Mutating a minibinder against ribosomal RNA large subunit methyltransferase H

The target is ribosomal RNA large subunit methyltransferase H from Rhodopseudomonas palustris.

Target sequence: MRVVVIAIGRLKQGPERELAERYRERFDDLGRKLGFRGPEIHEIGESRARDAPTRIAEEAAAIAALIPDKAVLVTLDERGDSLDSAGFARKLGGWRDQSTAQAIFVIGGADGLSPELRRKAKLSVSFGAATWPHQMVRVMLLEQLYRAATILSGHPYHRA

Starting binder: GADPRELELLLEIYRKYLRRGALYQRGGRKNVRREFPDADDDDLRFIEAPRPAALLRALEEIEAYQFPDERPAVRRRLREIERRF

Modelled complex:
Amino acid sequence: MRVVVIAIGRLKQGPERELAERYRERFDDLGRKLGFRGPEIHEIGESRARDAPTRIAEEAAAIAALIPDKAVLVTLDERGDSLDSAGFARKLGGWRDQSTAQAIFVIGGADGLSPELRRKAKLSVSFGAATWPHQMVRVMLLEQLYRAATILSGHPYHRA
Amino acid sequence: GADPRELELLLEIYRKYLRRGALYQRGGRKNVRREFPDADDDDLRFIEAPRPAALLRALEEIEAYQFPDERPAVRRRLREIERRF
Repeated sequence: MRVVVIAIGRLKQGPERELAERYRERFDDLGRKLGFRGPEIHEIGESRARDAPTRIAEEAAAIAALIPDKAVLVTLDERGDSLDSAGFARKLGGWRDQSTAQAIFVIGGADGLSPELRRKAKLSVSFGAATWPHQMVRVMLLEQLYRAATILSGHPYHRA
Repeated sequence: GADPRELELLLEIYRKYLRRGALYQRGGRKNVRREFPDADDDDLRFIEAPRPAALLRALEEIEAYQFPDERPAVRRRLREIERRF
């Protein structure tokens, strides 16, 4: 199963970018043994439109252009479900076992995701009620993906 | 085992947002951008409605999974960072 992350905004050079790349690499290395590929990261520039509805619509169109018809769509949204890491791992493993071709995780811009994208999502995930910077959302998502891979493998995430 | 560089990256993220929050409280967006010229509107919006407790919990959750035996030492380092701001 291919794992894809579509994110509005670029990850700037800094500790978040380095940490996110470490989790991406660990997921790629471990996930290959588990029937996963990626995650492949697609960065889309933030809309420069002056009004929020136009920014949301432009970003949604750019995201939709990257989503194939049969992908499992997961949105990162403050209104989403609070899944524990075991629950997230079960979802990811279940989609793999059902022969899903792609699982696509979407991180919206500062104005959030369009209602249309949220309705298409098979799952909506929250990192709590806080509005996070997109850089932190990417770190948290990639860490949760790696954590899910460790759970599915029975591999300890760390050693004492 | 735990990667020591990863722990330093978590602490660097925490320092960055605490420092930006303190700079914002003293002199607004202009003061933040003077020290952090790469801070975008997304970063500035986060620090204008500061959620240091939520940021701390998110970093502690990552740390708790990766470094369960080092948790007291990491909390001590986070508190030392907080005292500087």

Every structure and outcome here is a computed prediction, not a laboratory measurement.

Problem 1. Is predicted binding gained or reduced with D40→P in the binder?

Solution. Neither; it is about the same, so the starting design remains the incumbent, the best so far and the parent of the next mutant. Loop residue D40 forms a salt bridge with target K12 but lies near the like-charged target E46. Proline only grazes target Q135. Losing an attraction and a repulsion together may even out.

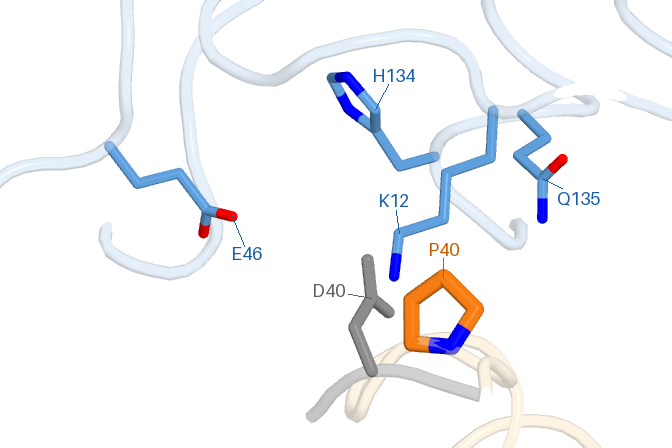
D40→P, with the old side chain gray, the new one orange, and target K12, E46, H134 and Q135 blue. Each close-up shows one of several predicted models, with close polar atoms joined by dashes; the discussion ignores those that don't recur across predictions.

Problem 2. Can the E6→I/R51→K/Y65→H/Q66→M mutant out-bind the incumbent?

Solution. No, a tie is predicted, and the mutations are dropped. In helix 1, I6 still lies against target L19 and Y23 but forfeits glutamate's hydrogen bond and salt bridge. In helix 4, K51 leaves target A130, H65 keeps target R147 but loses T150 and Y157, and M66 picks up that tyrosine. The lost contacts seem dispensable or compensated.

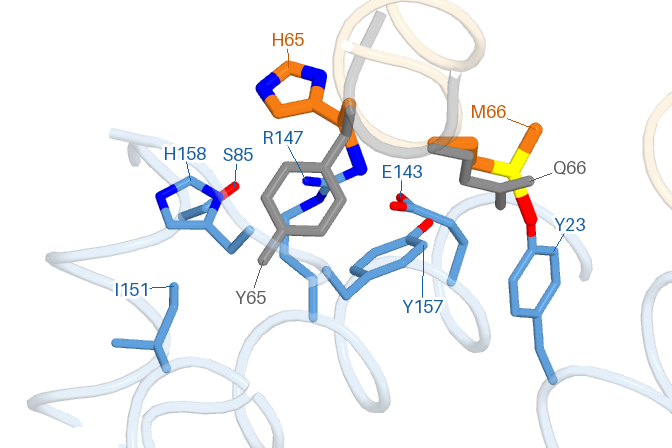
Y65→H/Q66→M near target Y23, R147 and Y157.

Problem 3. After A58→R, does the binder hold the target more or less avidly?

Solution. Apparently neither; modelled binding looks unchanged, and alanine stays. This helix 4 position rests on target W132, and arginine also reaches target M140. Its long aliphatic stem evidently fits, without bringing any advantage.

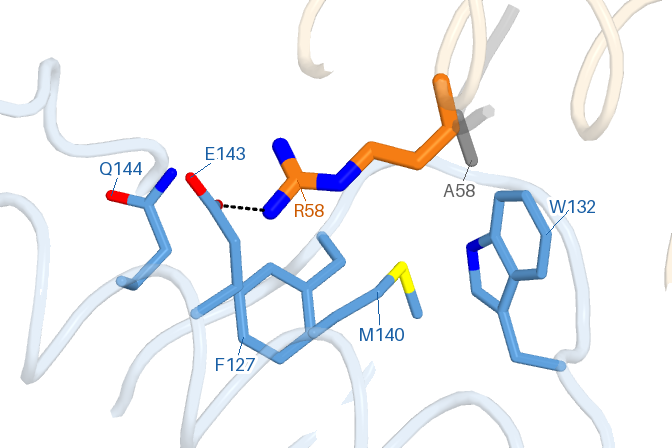
A58→R near target W132, M140 and E143.

Problem 4. Does G1→S strengthen the binder's hold?

Solution. No, predicted binding stays roughly where it was, and the incumbent stands. Neither residue makes a lasting target contact from the binder's N-terminus. Elsewhere, binder D42 gains a contact with target A110, to no apparent benefit.

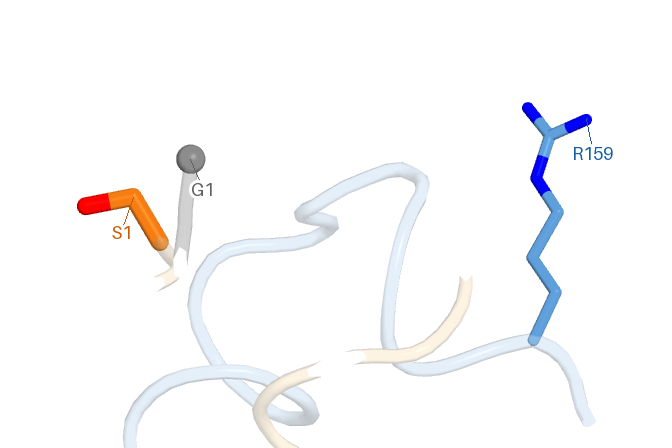
G1→S with target R159.

Problem 5. Does the G1→Y/I13→N/D42→Q/A64→T mutant bind more tightly than the incumbent?

Solution. No; predicted binding is far weaker, and the mutant is discarded. It cannot be placed reliably on the target, so only the old contacts offer clues. I13 in helix 1 sits against target P15 and E16, while D42 in helix 3 touches target P133 and hydrogen-bonds to H134. Binder G1 and A64 have no stable partners. Making position 13 polar or lengthening position 42 could be responsible, but neither change is tested alone.

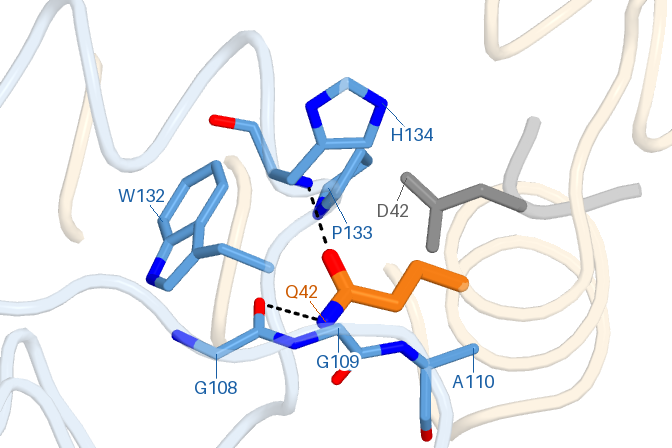
D42→Q near target A110, W132, P133 and H134.

Problem 6. Would the I13→L mutant bind better or worse than the incumbent?

Solution. Neither; it is predicted to be about the same, and isoleucine stays. Leucine keeps target P15 and E16 and adds L19 and M136, while other contacts come and go. Either branched hydrophobic side chain seems to serve.

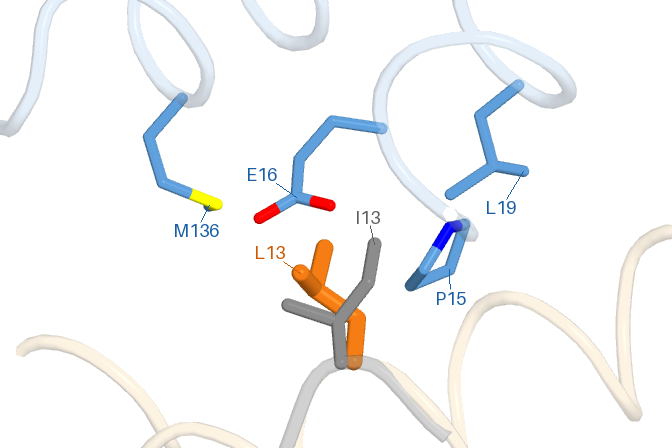
I13→L among target P15, E16, L19 and M136.

Problem 7. Is binding gained or reduced with R45→F?

Solution. Neither, by prediction, so arginine remains. From helix 3, R45 just brushes target A110, whereas phenylalanine settles against target T131. Adding a ring at this spot appears to earn little.

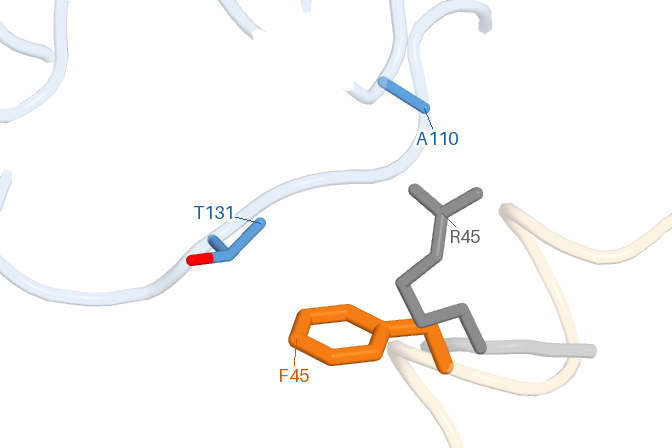
R45→F beside target A110 and T131.

Problem 8. Can the D40→W mutant out-bind the incumbent?

Solution. No, it ties in computed binding and is set aside. Tryptophan trades the salt bridge to target K12 for packing against target G9, E46, H134 and Q135, while binder D38 takes over the bridge. With aspartate, proline and tryptophan faring alike, position 40 looks permissive.

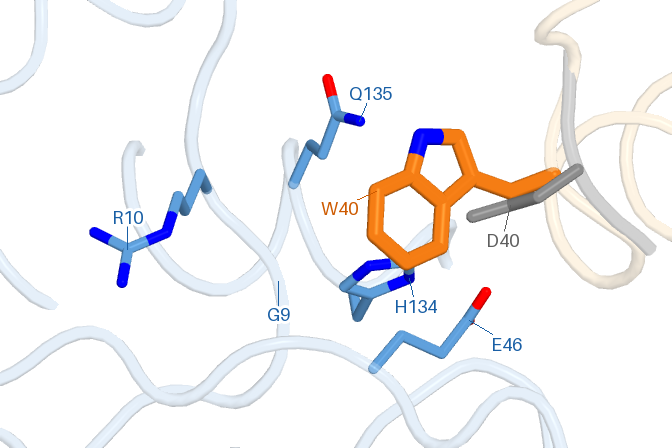
D40→W near target G9, E46, H134 and Q135, with the old binder laid onto the new pose.

Problem 9. After G1→S/R20→Q/I47→V/P52→Y, does the binder bind more or less avidly?

Solution. More avidly, the prediction suggests, and this mutant becomes the incumbent. None of the four positions holds a steady target contact before or after, and new packing between binder D38 and target K12 hardly explains the gain. Replacing a proline in helix 4 might improve the binder's own shape, but no single mutation can take the credit.

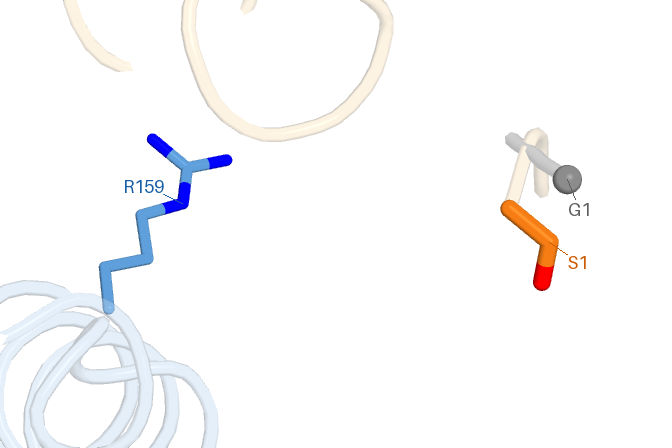
G1→S, one of the four mutations, with target R159.

Problem 10. Does Q20→R/V47→L/A58→V/E60→R strengthen the binder's hold?

Solution. No, modelled binding gets weaker, and the incumbent is kept. Only position 58 touches the target, meeting W132 as either alanine or valine. Elsewhere, binder E6 loses its hydrogen bond to target Y23, and binder D42 loses target P133 and the H134 backbone. Since arginine is tolerated at 58, size alone is an unlikely cause; the effect may be indirect.

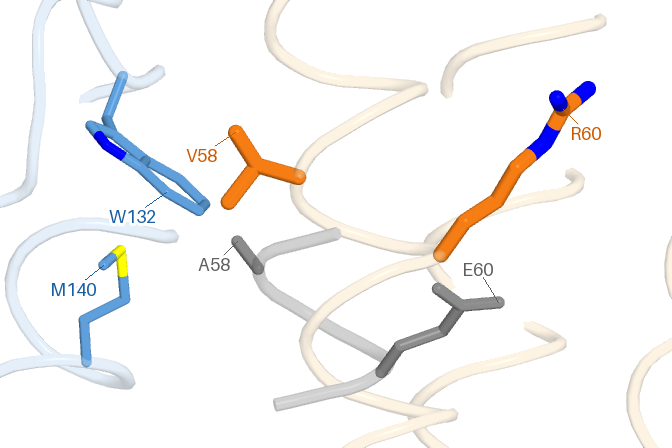
A58→V/E60→R with target W132 and M140.

Problem 11. Does the E12→F mutant bind the target more tightly than the incumbent?

Solution. No; computed binding is far weaker, so glutamate stays. Both side chains touch target P15 from helix 1, leaving the local contact uninformative. Farther away, binder L55 loses target W132 and M136, and binder E6 loses its hydrogen bond to target Y23. Exchanging a charge for a bulky ring may disturb how the whole binder sits.

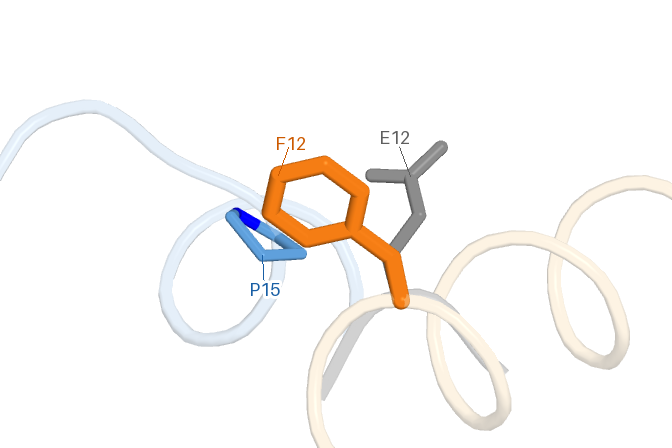
E12→F beside target P15.

Problem 12. Would the L9→K mutant bind better or worse than the incumbent?

Solution. Far worse, by prediction, and it is rejected. L9 in helix 1 nestles against target P15, E18 and L19. Lysine keeps these neighbours and forms a salt bridge with E18, but the pose shifts: binder R5 loses its own bridge to E18, and binder A54 leaves target W132. A charge probably suits this largely nonpolar patch poorly, and the new bridge merely replaces an old one.

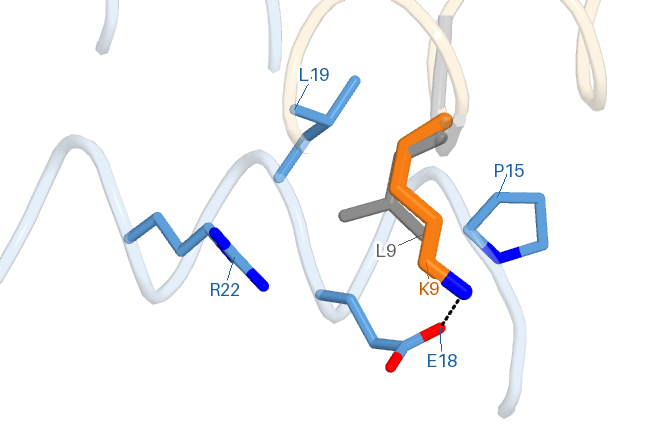
L9→K among target P15, E18, L19 and R22.

Problem 13. Is binding gained or reduced with E12→K/I13→L/R51→E/L55→F?

Solution. Reduced, in the prediction, so none is kept. K12 of the binder lets go of target P15, while L13 retains isoleucine's partners. In helix 4, E51 moves from target A130 to A129 and T131, and F55 adds target P133, which binder D42 loses. I13→L was neutral on the starting design, so suspicion falls on the other three.

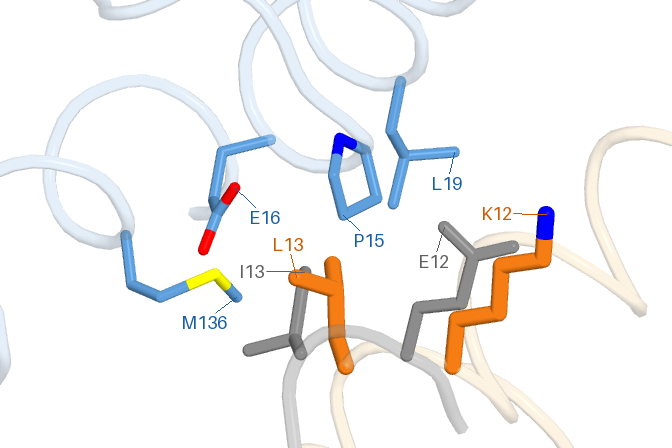
I13→L/E12→K near target P15, E16, L19 and M136.

Problem 14. Can the I62→Y mutant out-bind the incumbent?

Solution. Yes, it is predicted to, and it becomes the new incumbent. In helix 4, isoleucine lies against the charged target E143, whereas tyrosine reaches target M136 and M140. Methionines pack well around aromatic rings, which plausibly explains the gain. Helix 3 also adjusts, with binder D43 hydrogen-bonding to target Q135 and binder R45 meeting target A110.

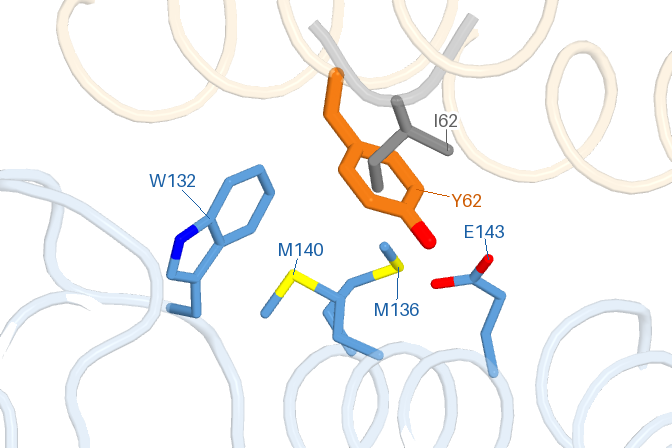
I62→Y near target W132, M136, M140 and E143, with the old binder laid onto the new pose.

Problem 15. After L10→R/Y17→F/F46→V/A58→G, does the binder bind more or less avidly?

Solution. Far less avidly, the prediction suggests, and the incumbent holds. R10 exchanges leucine's packing on target L19 for a hydrogen bond to target Y23, while F17 keeps target P133 and adds M136. V46 in helix 3 no longer reaches target T131 or W132, and G58 scarcely meets that tryptophan. Thinner hydrophobic cover is a likely cause, though the blame cannot be apportioned.

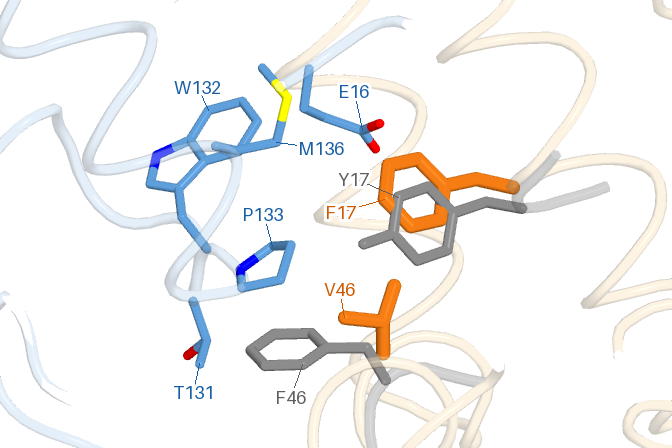
F46→V/Y17→F near target T131, W132, P133 and M136.

Problem 16. Does I13→L/Y17→D/L55→K/D69→I strengthen the binder's hold?

Solution. No, expected binding is much weaker, and the mutant is dropped. No dependable pose emerges. In the incumbent, Y17 and L55 both touch target P133, L55 also covers target W132, and loop residue D69 pairs with target R159. Placing charges on that nonpolar surface while removing a salt bridge could explain the loss.

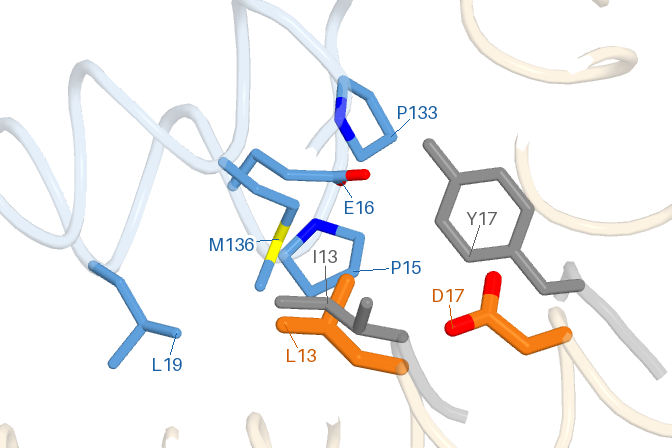
I13→L/Y17→D near target P15, E16, P133 and M136.

Problem 17. Does the D43→E mutant bind more tightly than the incumbent?

Solution. No; predicted binding is far weaker, and aspartate stays. Glutamate preserves this helix 3 position's salt bridge to target K12 and hydrogen bond to target Q135. However, it also touches target P133 and approaches the like-charged target E16, while binder L55 and L59 lose target P133 and M136, respectively. One extra methylene may bring both repulsion and crowding.

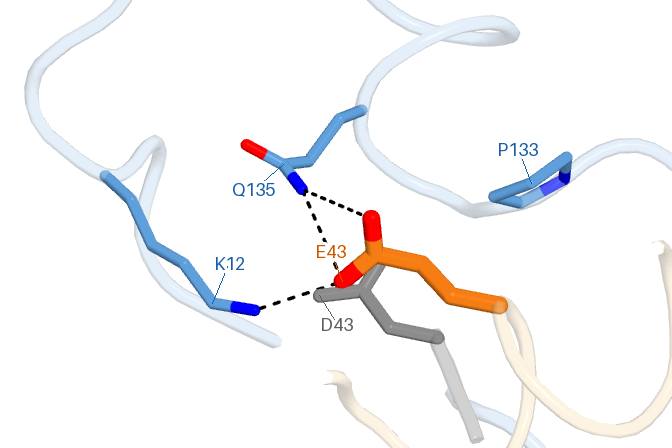
D43→E among target K12, P133 and Q135.

Problem 18. Would the Y52→G mutant bind better or worse than the incumbent?

Solution. Worse, as modelled, so tyrosine remains. Neither residue has a stable target partner, yet binder L55, F46 and D43 lose contacts with target W132, T131 and Q135, respectively. Flexible glycine may loosen helix 4, suggesting that tyrosine supports the interface indirectly.

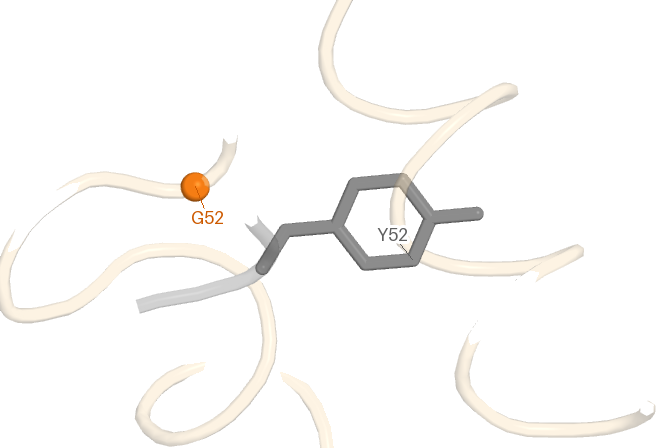
Y52→G, with no target residue near enough to draw.

The best design overall carries G1→S/R20→Q/I47→V/P52→Y from mutant 9 and I62→Y from mutant 14. It is predicted to bind far better than the start, with a confidently modelled interface.

Final binder: SADPRELELLLEIYRKYLRQGALYQRGGRKNVRREFPDADDDDLRFVEAPRYAALLRALEEYEAYQFPDERPAVRRRLREIERRF

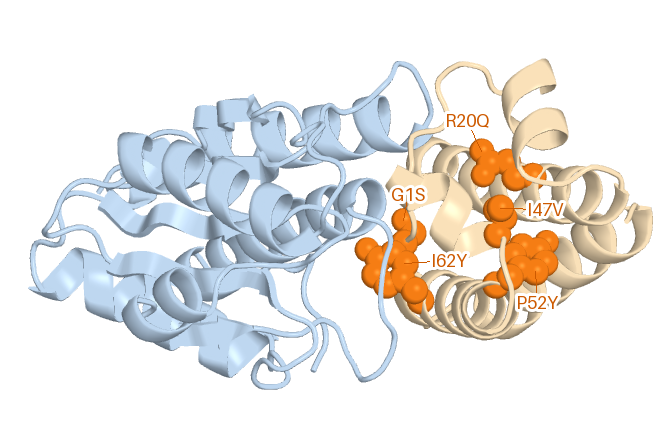
The final complex, with the target pale blue, the binder pale orange and side chains that differ from the start as orange spheres.

The predictions favor nonpolar cover for two target patches. Binder L9, L10 and I13 lie over target P15 and L19, and leucine also serves at 13. Binder Y17, F46, L55, A58 and L59 surround target W132, P133 and M136, and tyrosine at 62, reaching target M136 and M140, gives the only gain traced to a single mutation.

Polar pairs frame these patches. Binder D3 and E6 face the target's R22 and R26 region, binder R5 and K16 meet target E18 and E16, and binder D69 meets target R159, though none is tested alone. Binder D42 holds the target H134 backbone, and position 43 prefers the shorter aspartate beside target K12 and Q135. Binder positions 1, 40 and 45 tolerate the single changes tried.

The predictions argue against lysine at binder position 9, phenylalanine at 12, glutamate at 43 and glycine at 52. Less certainly, since the evidence comes from combined mutations, they also disfavor shrinking or charging the large side chains that cover target W132 and P133.